# Variants of a minibinder against a YigF family protein

The target is a YigF family translation initiation factor from Pseudomonadota, or possibly one domain of it.

Target sequence: MNHRKTVAITSSWGETIGYSRAIRAGQLIFVSGTTASGPDGKALHSGDAGAQAQVILERIVAALAELGAGPEHVVETRIYLTDMKNWEGVGRAHGAVFRDVRPATTMVQVGPLIAPDLLVEISAVASLASGEG

Starting design: RIIVVRTEKEMKEAVKEVKKEAKRLKKEAKKNGKGFYFEMAANPIPDRSGDPSKNRYYVVSFTYVN

Folding the sequences together gives this model.
């Protein structure tokens, strides 16, 4: 039996909505959509999508590390922007972490995120597979 | 900021340095009447070979003023 291992949400949202910050199922790790939300529910770096993306990616790396993975294990990222004009700043933040990893990446424009000053949300999938499968 | 080091000792040293700098920045923010936020995580990443001498250690942190 494969046990699932999770990283809990540090707020009450995990219990209310019924989701984890990240979850490991066998060789795969899924990191939930992550934003640059601050402790008061407002965005860190309001108005600056690139800086928000940097916080997001640091939080994703932290969650991966709790489950035994590093950024080199990431195989997919999905980037959700409230305004596609922010693509370059967010893309540069993404590249600072993943330039040599080069995950399969989606970047798309969406409607508003959970708070109006949140400009970016990112999810990730990592694989710990060694190729022996 | 993402810091990668090769030993647990180096990770603990990095954690101490990160916390020391965060304390300094917090004092500066308070003197300037600004808010301060700090977040940090530190974890080992086992090597896929299973050899603990090849492990990596991550310290992830950021600060935000106002």
């Amino acid at each position: 039996m494969n046990h699932r291992k999770t990283v809990a949400i540090t707020s009450s949202w995990g219990e209310t909505i019924g989701y984890s910050r990240a979850i490991r199922a066998g060789q795969l790790i899924f990191v939930s959509g992550t934003t640059a939300s601050g402790p008061d529910g407002k965005a860190l770096h309001s108005g600056d999508a690139g800086a928000q993306a940097q916080v997001i990616l640091e939080r994703i790396v932290a969650a991966l590390a709790e489950l035994g993975a590093g950024p080199e294990h990431v195989v997919e990222t999905r980037i959700y922007l409230t305004d596609m004009k922010n693509w370059e700043g967010v893309g540069r933040a993404h590249g600072a972490v993943f330039r040599d990893v080069r995950p399969a990446t989606t970047m798309v424009q969406v409607g508003p995120l959970i708070a109006p000053d949140l400009l970016v949300e990112i999810s990730a999938v990592a694989s710990l597979a060694s190729g022996e499968g | 900021r993402i810091i990668v080091v090769r030993t647990e000792k180096e990770m603990k040293e990095a954690v101490k340095e990160v916390k020391k700098e965060a304390k300094r920045l917090k004092k500066e923010a308070k003197k300037n009447g600004k808010g301060f936020y700090f977040e940090m995580a530190a974890n080992p990443i086992p090597d896929r070979s299973g050899d603990p001498s090849k492990n990596r250690y991550y310290v992830v942190s950021f600060t935000y003023v106002n």

The starting design is a 66-residue minibinder with no reliably modelled position on the target, so its contacts cannot be assigned. All structures and binding changes here are computed predictions rather than experimental observations. Each design makes replacements in the running best binder, which at first is the starting design.

## 1. I2L, E39D and Y58F

These conservative replacements fall on the binder's first, second and third strands, at residues with no known partners. Together they are predicted to weaken binding. The binder still has no settled position, and the loss cannot be pinned on one replacement.

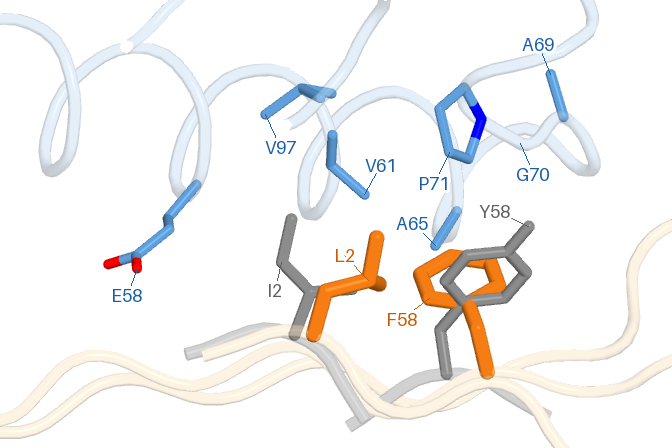
Y58F and I2L near target E58, V61, A65 and P71, with old side chains gray, new ones orange and target residues blue. Throughout, dashed lines are the polar contacts of just the one model drawn; the description keeps to bonds found in a majority of the models.

## 2. Y37F and R48Q

Binder Y37, on the second strand, loses its hydroxyl, and loop residue R48 loses its charge; neither has assigned contacts. The pair is predicted to weaken binding. No dependable interface emerges to explain why.

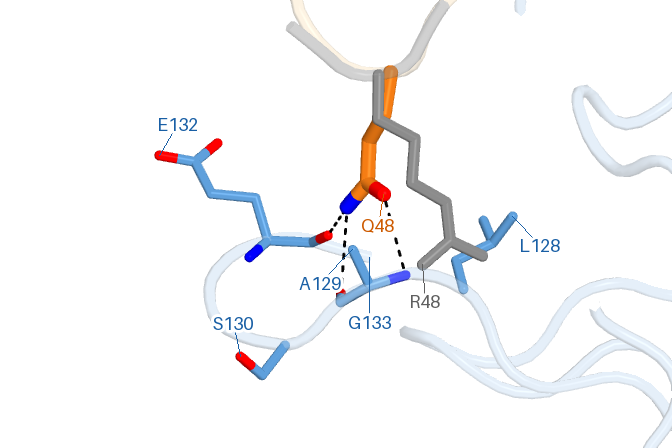
R48Q near target L128, A129 and E132, with the old binder laid onto the new pose.

## 3. N43I

On the binder's second strand, polar N43, whose partners are unknown, becomes a branched hydrophobic residue. Binding is predicted to weaken. Placement stays uncertain, so a nonpolar side chain here is apparently not enough to anchor the starting design.

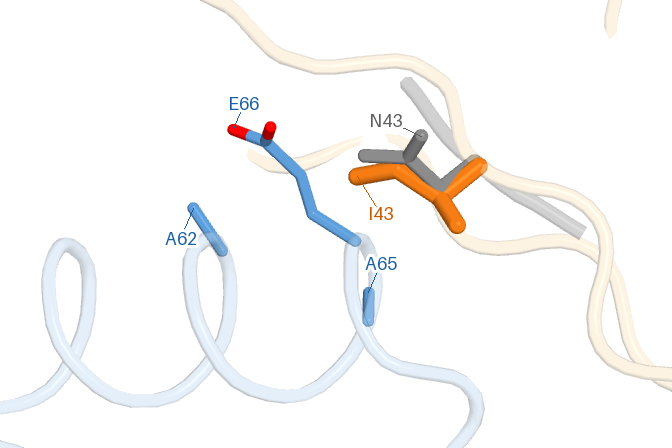
N43I beside target A62, A65 and E66.

## 4. Y64L

Leucine replaces binder Y64, a third-strand residue without defined contacts. This is predicted to weaken binding. Losing the ring or its hydroxyl may matter, but the complex is too uncertain to tell.

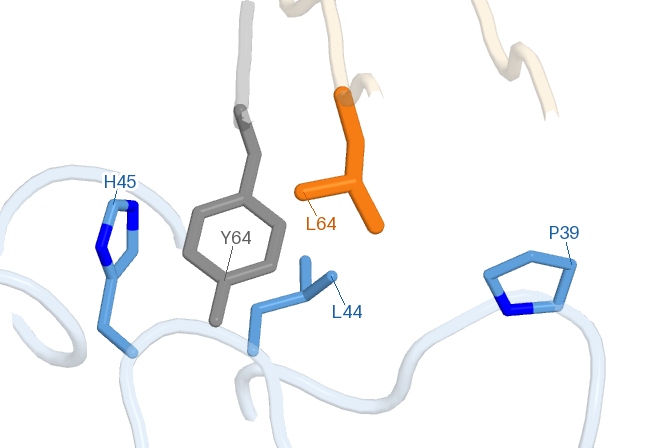
Y64L with target P39, L44 and H45.

## 5. Y37D

Binder Y37, with no established partner, trades its aromatic ring for a short acidic side chain. The prediction is weaker binding, with no trustworthy contacts to supply a reason.

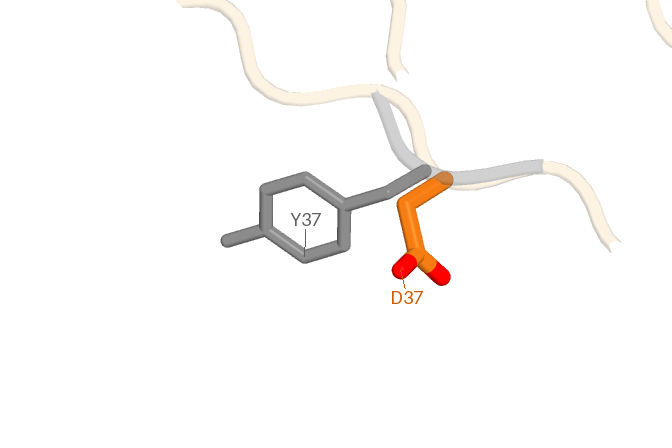
Y37D, with the old binder laid onto the new pose and no target residue close enough to draw.

## 6. E39Y and P46Y

Tyrosines replace the binder's strand residue E39 and loop residue P46, both without assigned contacts. The design is predicted to weaken binding. The added aromatic surface leaves the binder's orientation unresolved.

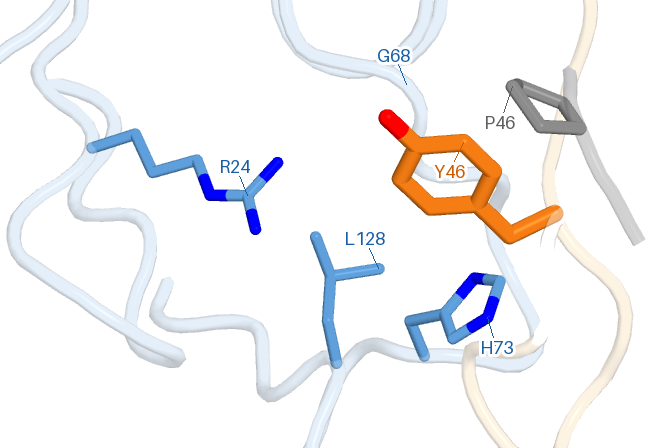
P46Y among target R24, G68, H73 and L128.

## 7. I2Y and F62Y

Binder I2 and F62, hydrophobic residues on the first and third strands with unknown partners, both become tyrosine. Weaker binding is predicted. Neither new hydroxyl can be matched reliably to a target group.

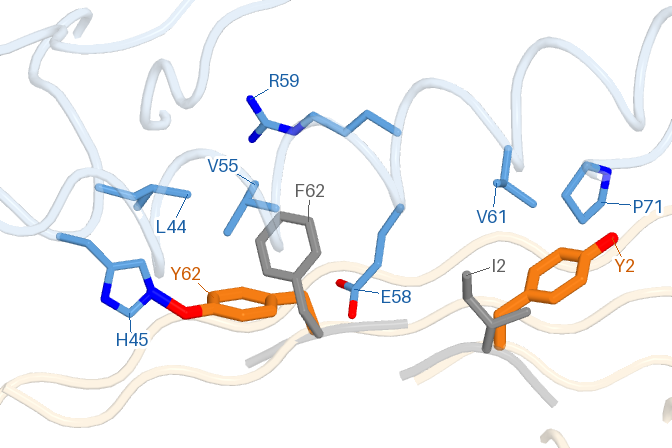
F62Y and I2Y near target L44, V55, E58 and V61.

## 8. N43F, R48I and V60I

These replacements add nonpolar surface to the binder's second strand, a loop and the third strand, where contacts are undefined. The combination is predicted to weaken binding. Greater hydrophobicity does not settle the binder, and the individual effects cannot be separated.

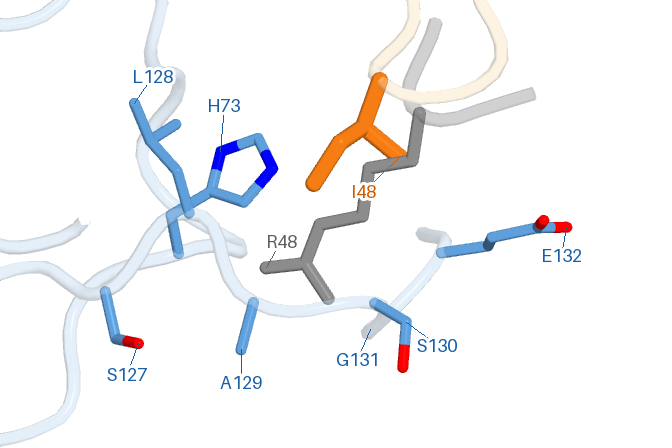
R48I near target H73, L128, A129 and E132.

## 9. F62Y

Binder F62, still without a known partner, gains a hydroxyl, this time with I2 intact. The single replacement is predicted to weaken binding. It is therefore unfavorable by itself in this background, though no reliable geometry shows why.

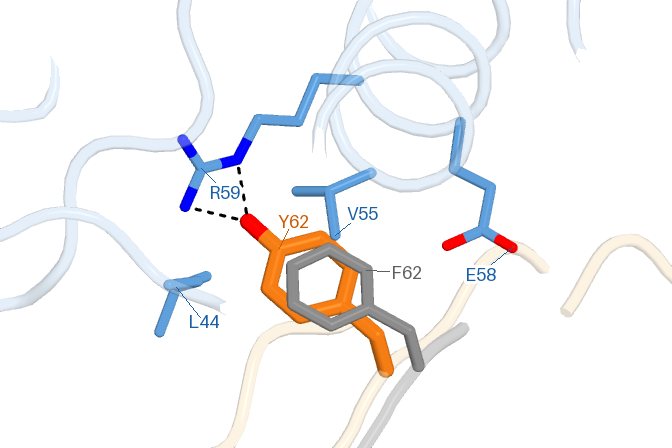
F62Y with target L44, V55, E58 and R59.

## 10. V60Y and Y64L

The binder's third strand gains a ring at position 60 and loses one at 64, neither site having assigned contacts. Binding is predicted to weaken. Placement remains unclear, and because Y64L is unfavorable alone, the effect of V60Y is unknown. The starting design remains the running best.

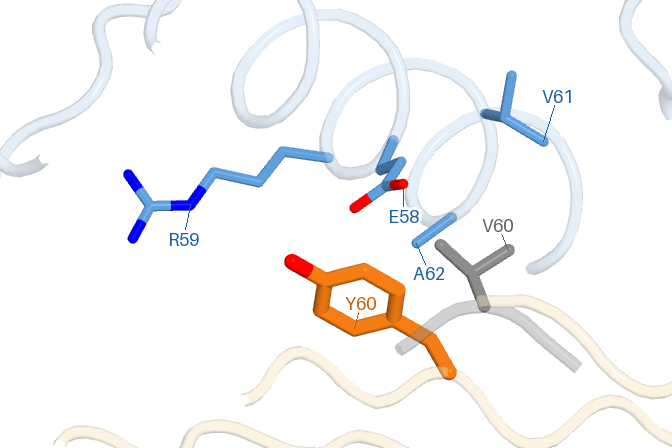
V60Y beside target E58, R59, V61 and A62.

## 11. I45V

Binder I45, a second-strand residue with unknown partners, is shortened by one carbon. This is predicted to strengthen binding greatly, and the design becomes the running best.

The binder now takes a well-defined position, with V45 against A65 in a target helix and A69 in the following loop. Both alanines have very short side chains, so a partner must come close to the target backbone. Valine plausibly fits where isoleucine is too bulky, although there is no reliable earlier structure to confirm a clash.

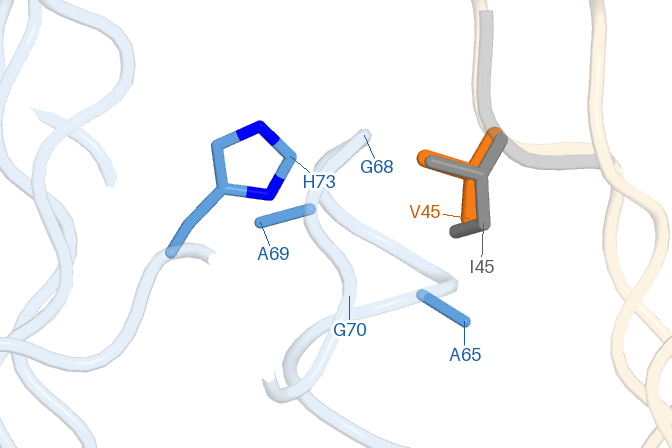
I45V near target A65, G68 and A69.

## 12. N43Y, R48P and F62T

In the running best, binder N43 rests against target A65 and E66, and binder R48 hydrogen-bonds to the backbone of target A129. Binder F62 lies across target L44, V55, E58 and R59. Replacing all three is predicted to strengthen binding, and they are carried forward with V45.

Binder Y43 keeps the old packing and adds a hydrogen bond to target E66. The smaller T62 retains contact with target V55 and hydrogen-bonds to target E58, while P48 has no persistent partner. Elsewhere, binder Y58 gains contact with target A65, and binder P46 leaves target G68. The new bonds to the helix's glutamates may outweigh what is lost, but no single replacement can take the credit.

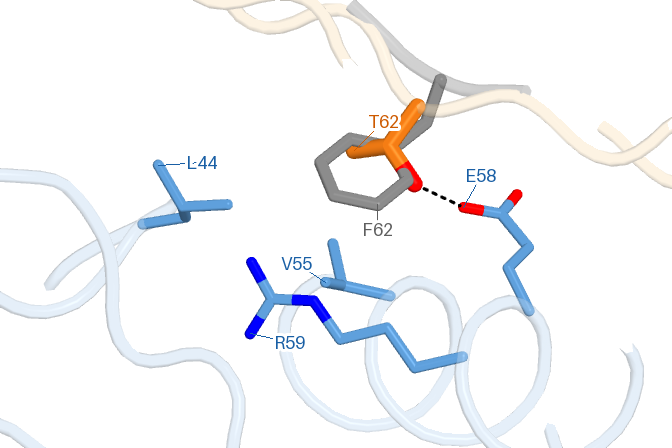
F62T with target L44, V55, E58 and R59.

## 13. T62R

Arginine replaces binder T62, which touches target V55 and hydrogen-bonds to target E58. Binding is predicted to weaken sharply, so design 12 stays the running best.

The binder no longer has a dependable position. Arginine could in principle pair with target E58, but its long, charged side chain may fit poorly by target V55 or be repelled by target R59.

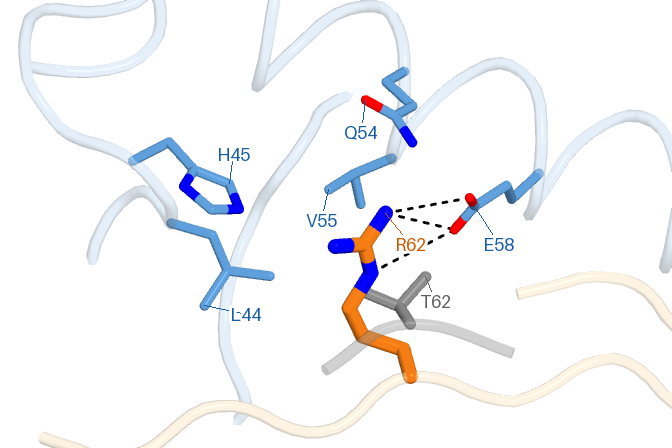
T62R near target L44, Q54, V55 and E58.

## 14. V60L

Binder V60, which sits against E58 and A62 on the target helix, becomes leucine. The replacement is predicted to weaken binding greatly and is not kept.

Again the modelled placement becomes unreliable. Leucine reaches farther than valine and may hold the strand away from the helix. It also lacks the branching next to the backbone that suits valine to a strand.

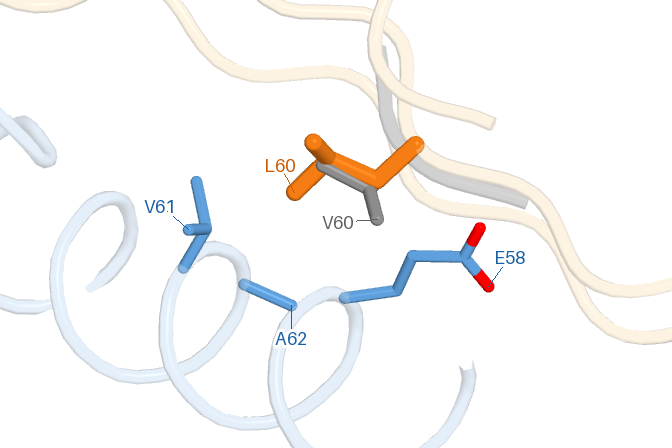
V60L beside target E58, V61 and A62.

## 15. Y43F, Y58L and S61N

Binder Y43 contacts target A65 and E66, hydrogen-bonding to the latter. Binder Y58 covers target A65, G70 and P71 and hydrogen-bonds to target E72, while S61, also on the binder's third strand, only grazes target E58. Much weaker binding is predicted for the three replacements, leaving design 12 as the running best.

Binder F43 preserves the packing but loses the hydrogen bond. L58 loses its bond too and merely brushes target V61, A65 and P71, and binder N61 remains marginal. Binder P46 regains target G68 and binder Y64 bonds to the backbone of target H45, without making up the difference. Poorer packing at position 58 and the lost bonds are likely contributors, though their shares are unknown.

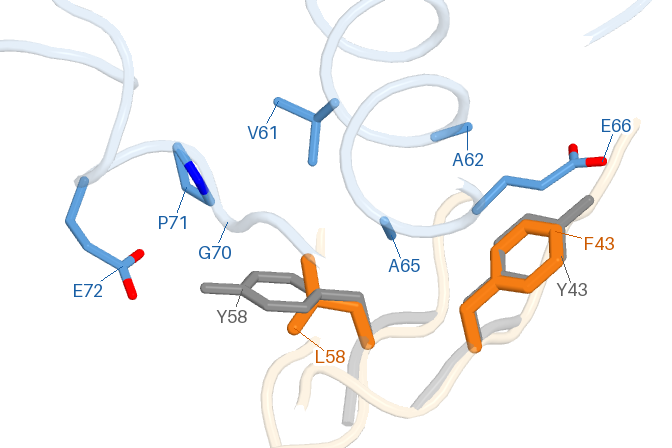
Y58L and Y43F near target A65, E66, P71 and E72.

## 16. A41S and Y43I

On the binder's second strand, A41 lightly touches target A62, while Y43 lies against target A65 and E66 and bonds to the glutamate. The two replacements are predicted to strengthen binding, giving a new running best.

Binder S41 still makes only glancing contact. I43 gives up the hydrogen bond but packs against target A62 as well as A65 and E66. Binder Y64 gains a hydrogen bond to the backbone of target H45. Meanwhile, target R59 loses its hydrogen bond with binder Y37 and its packing with binder E39, and binder V45 leaves target A69.

A closer fit of isoleucine to the helix may explain the gain, but A41S could contribute. Isoleucine at position 43 is unfavorable in design 3, so its value appears to depend on the surrounding replacements.

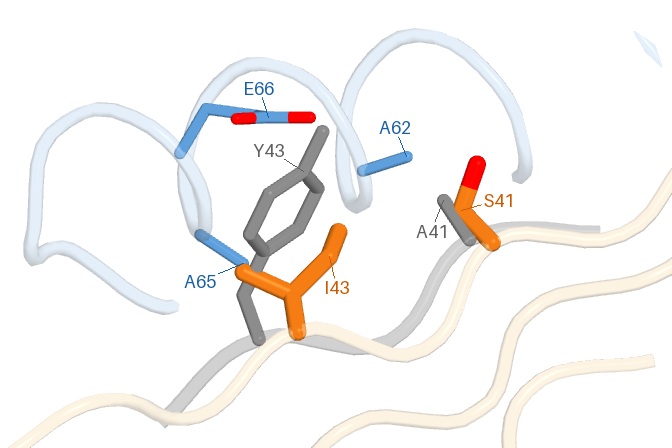
Y43I and A41S beside target A62, A65 and E66.

## What the target wants from a binder

Design 16 is the best overall, with far stronger predicted binding than the start and a confidently modelled interface. Relative to the start, it carries A41S, N43I, I45V, R48P and F62T.

Final design: RIIVVRTEKEMKEAVKEVKKEAKRLKKEAKKNGKGFYFEMSAIPVPDPSGDPSKNRYYVVSTTYVN

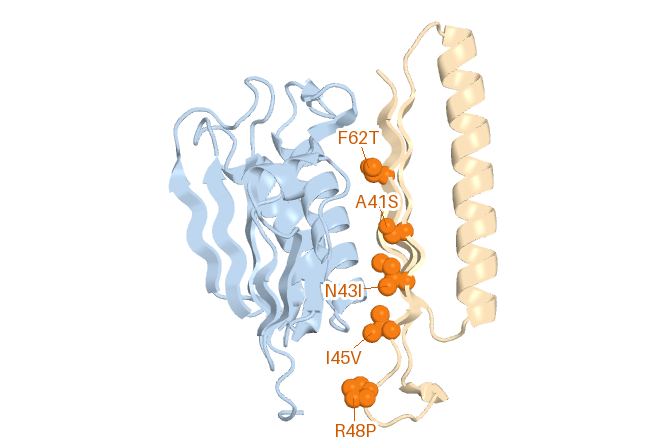
The final complex, with the target pale blue, the binder pale orange and side chains that differ from the start as orange spheres.

The predictions favor strands that lay compact, branched side chains against the target helix running through V55 to E66. Binder V45 meets target A65 and G68, binder I43 covers target A62, A65 and E66, and binder V60 meets target E58 and A62. Binder T62 combines packing on target V55 with a hydrogen bond to target E58. Single replacements give the clearest evidence: valine over isoleucine at 45, valine over leucine at 60, and threonine over arginine at 62.

Around this center, the favored design keeps tyrosines that reach the target's loops. Binder Y58 spans target V61, A65 and P71, and binder Y37 rests on target P39 and L44. Binder Y64 contacts target L44 and H45, bonding to the latter's backbone.

Complementary charges complete the modelled interface, with salt bridges from binder E39 to target R59 and from binder R56 to target E72. On the binder's first strand, R1 bonds through its backbone to target E58, and I2 lies against target E58 and V61.

The predictions argue against extra bulk at binder positions 45 and 60, arginine at 62 and, less conclusively, removing the rings at 37, 58 and 64. They favor a close fit along the helix over simply adding hydrophobic surface.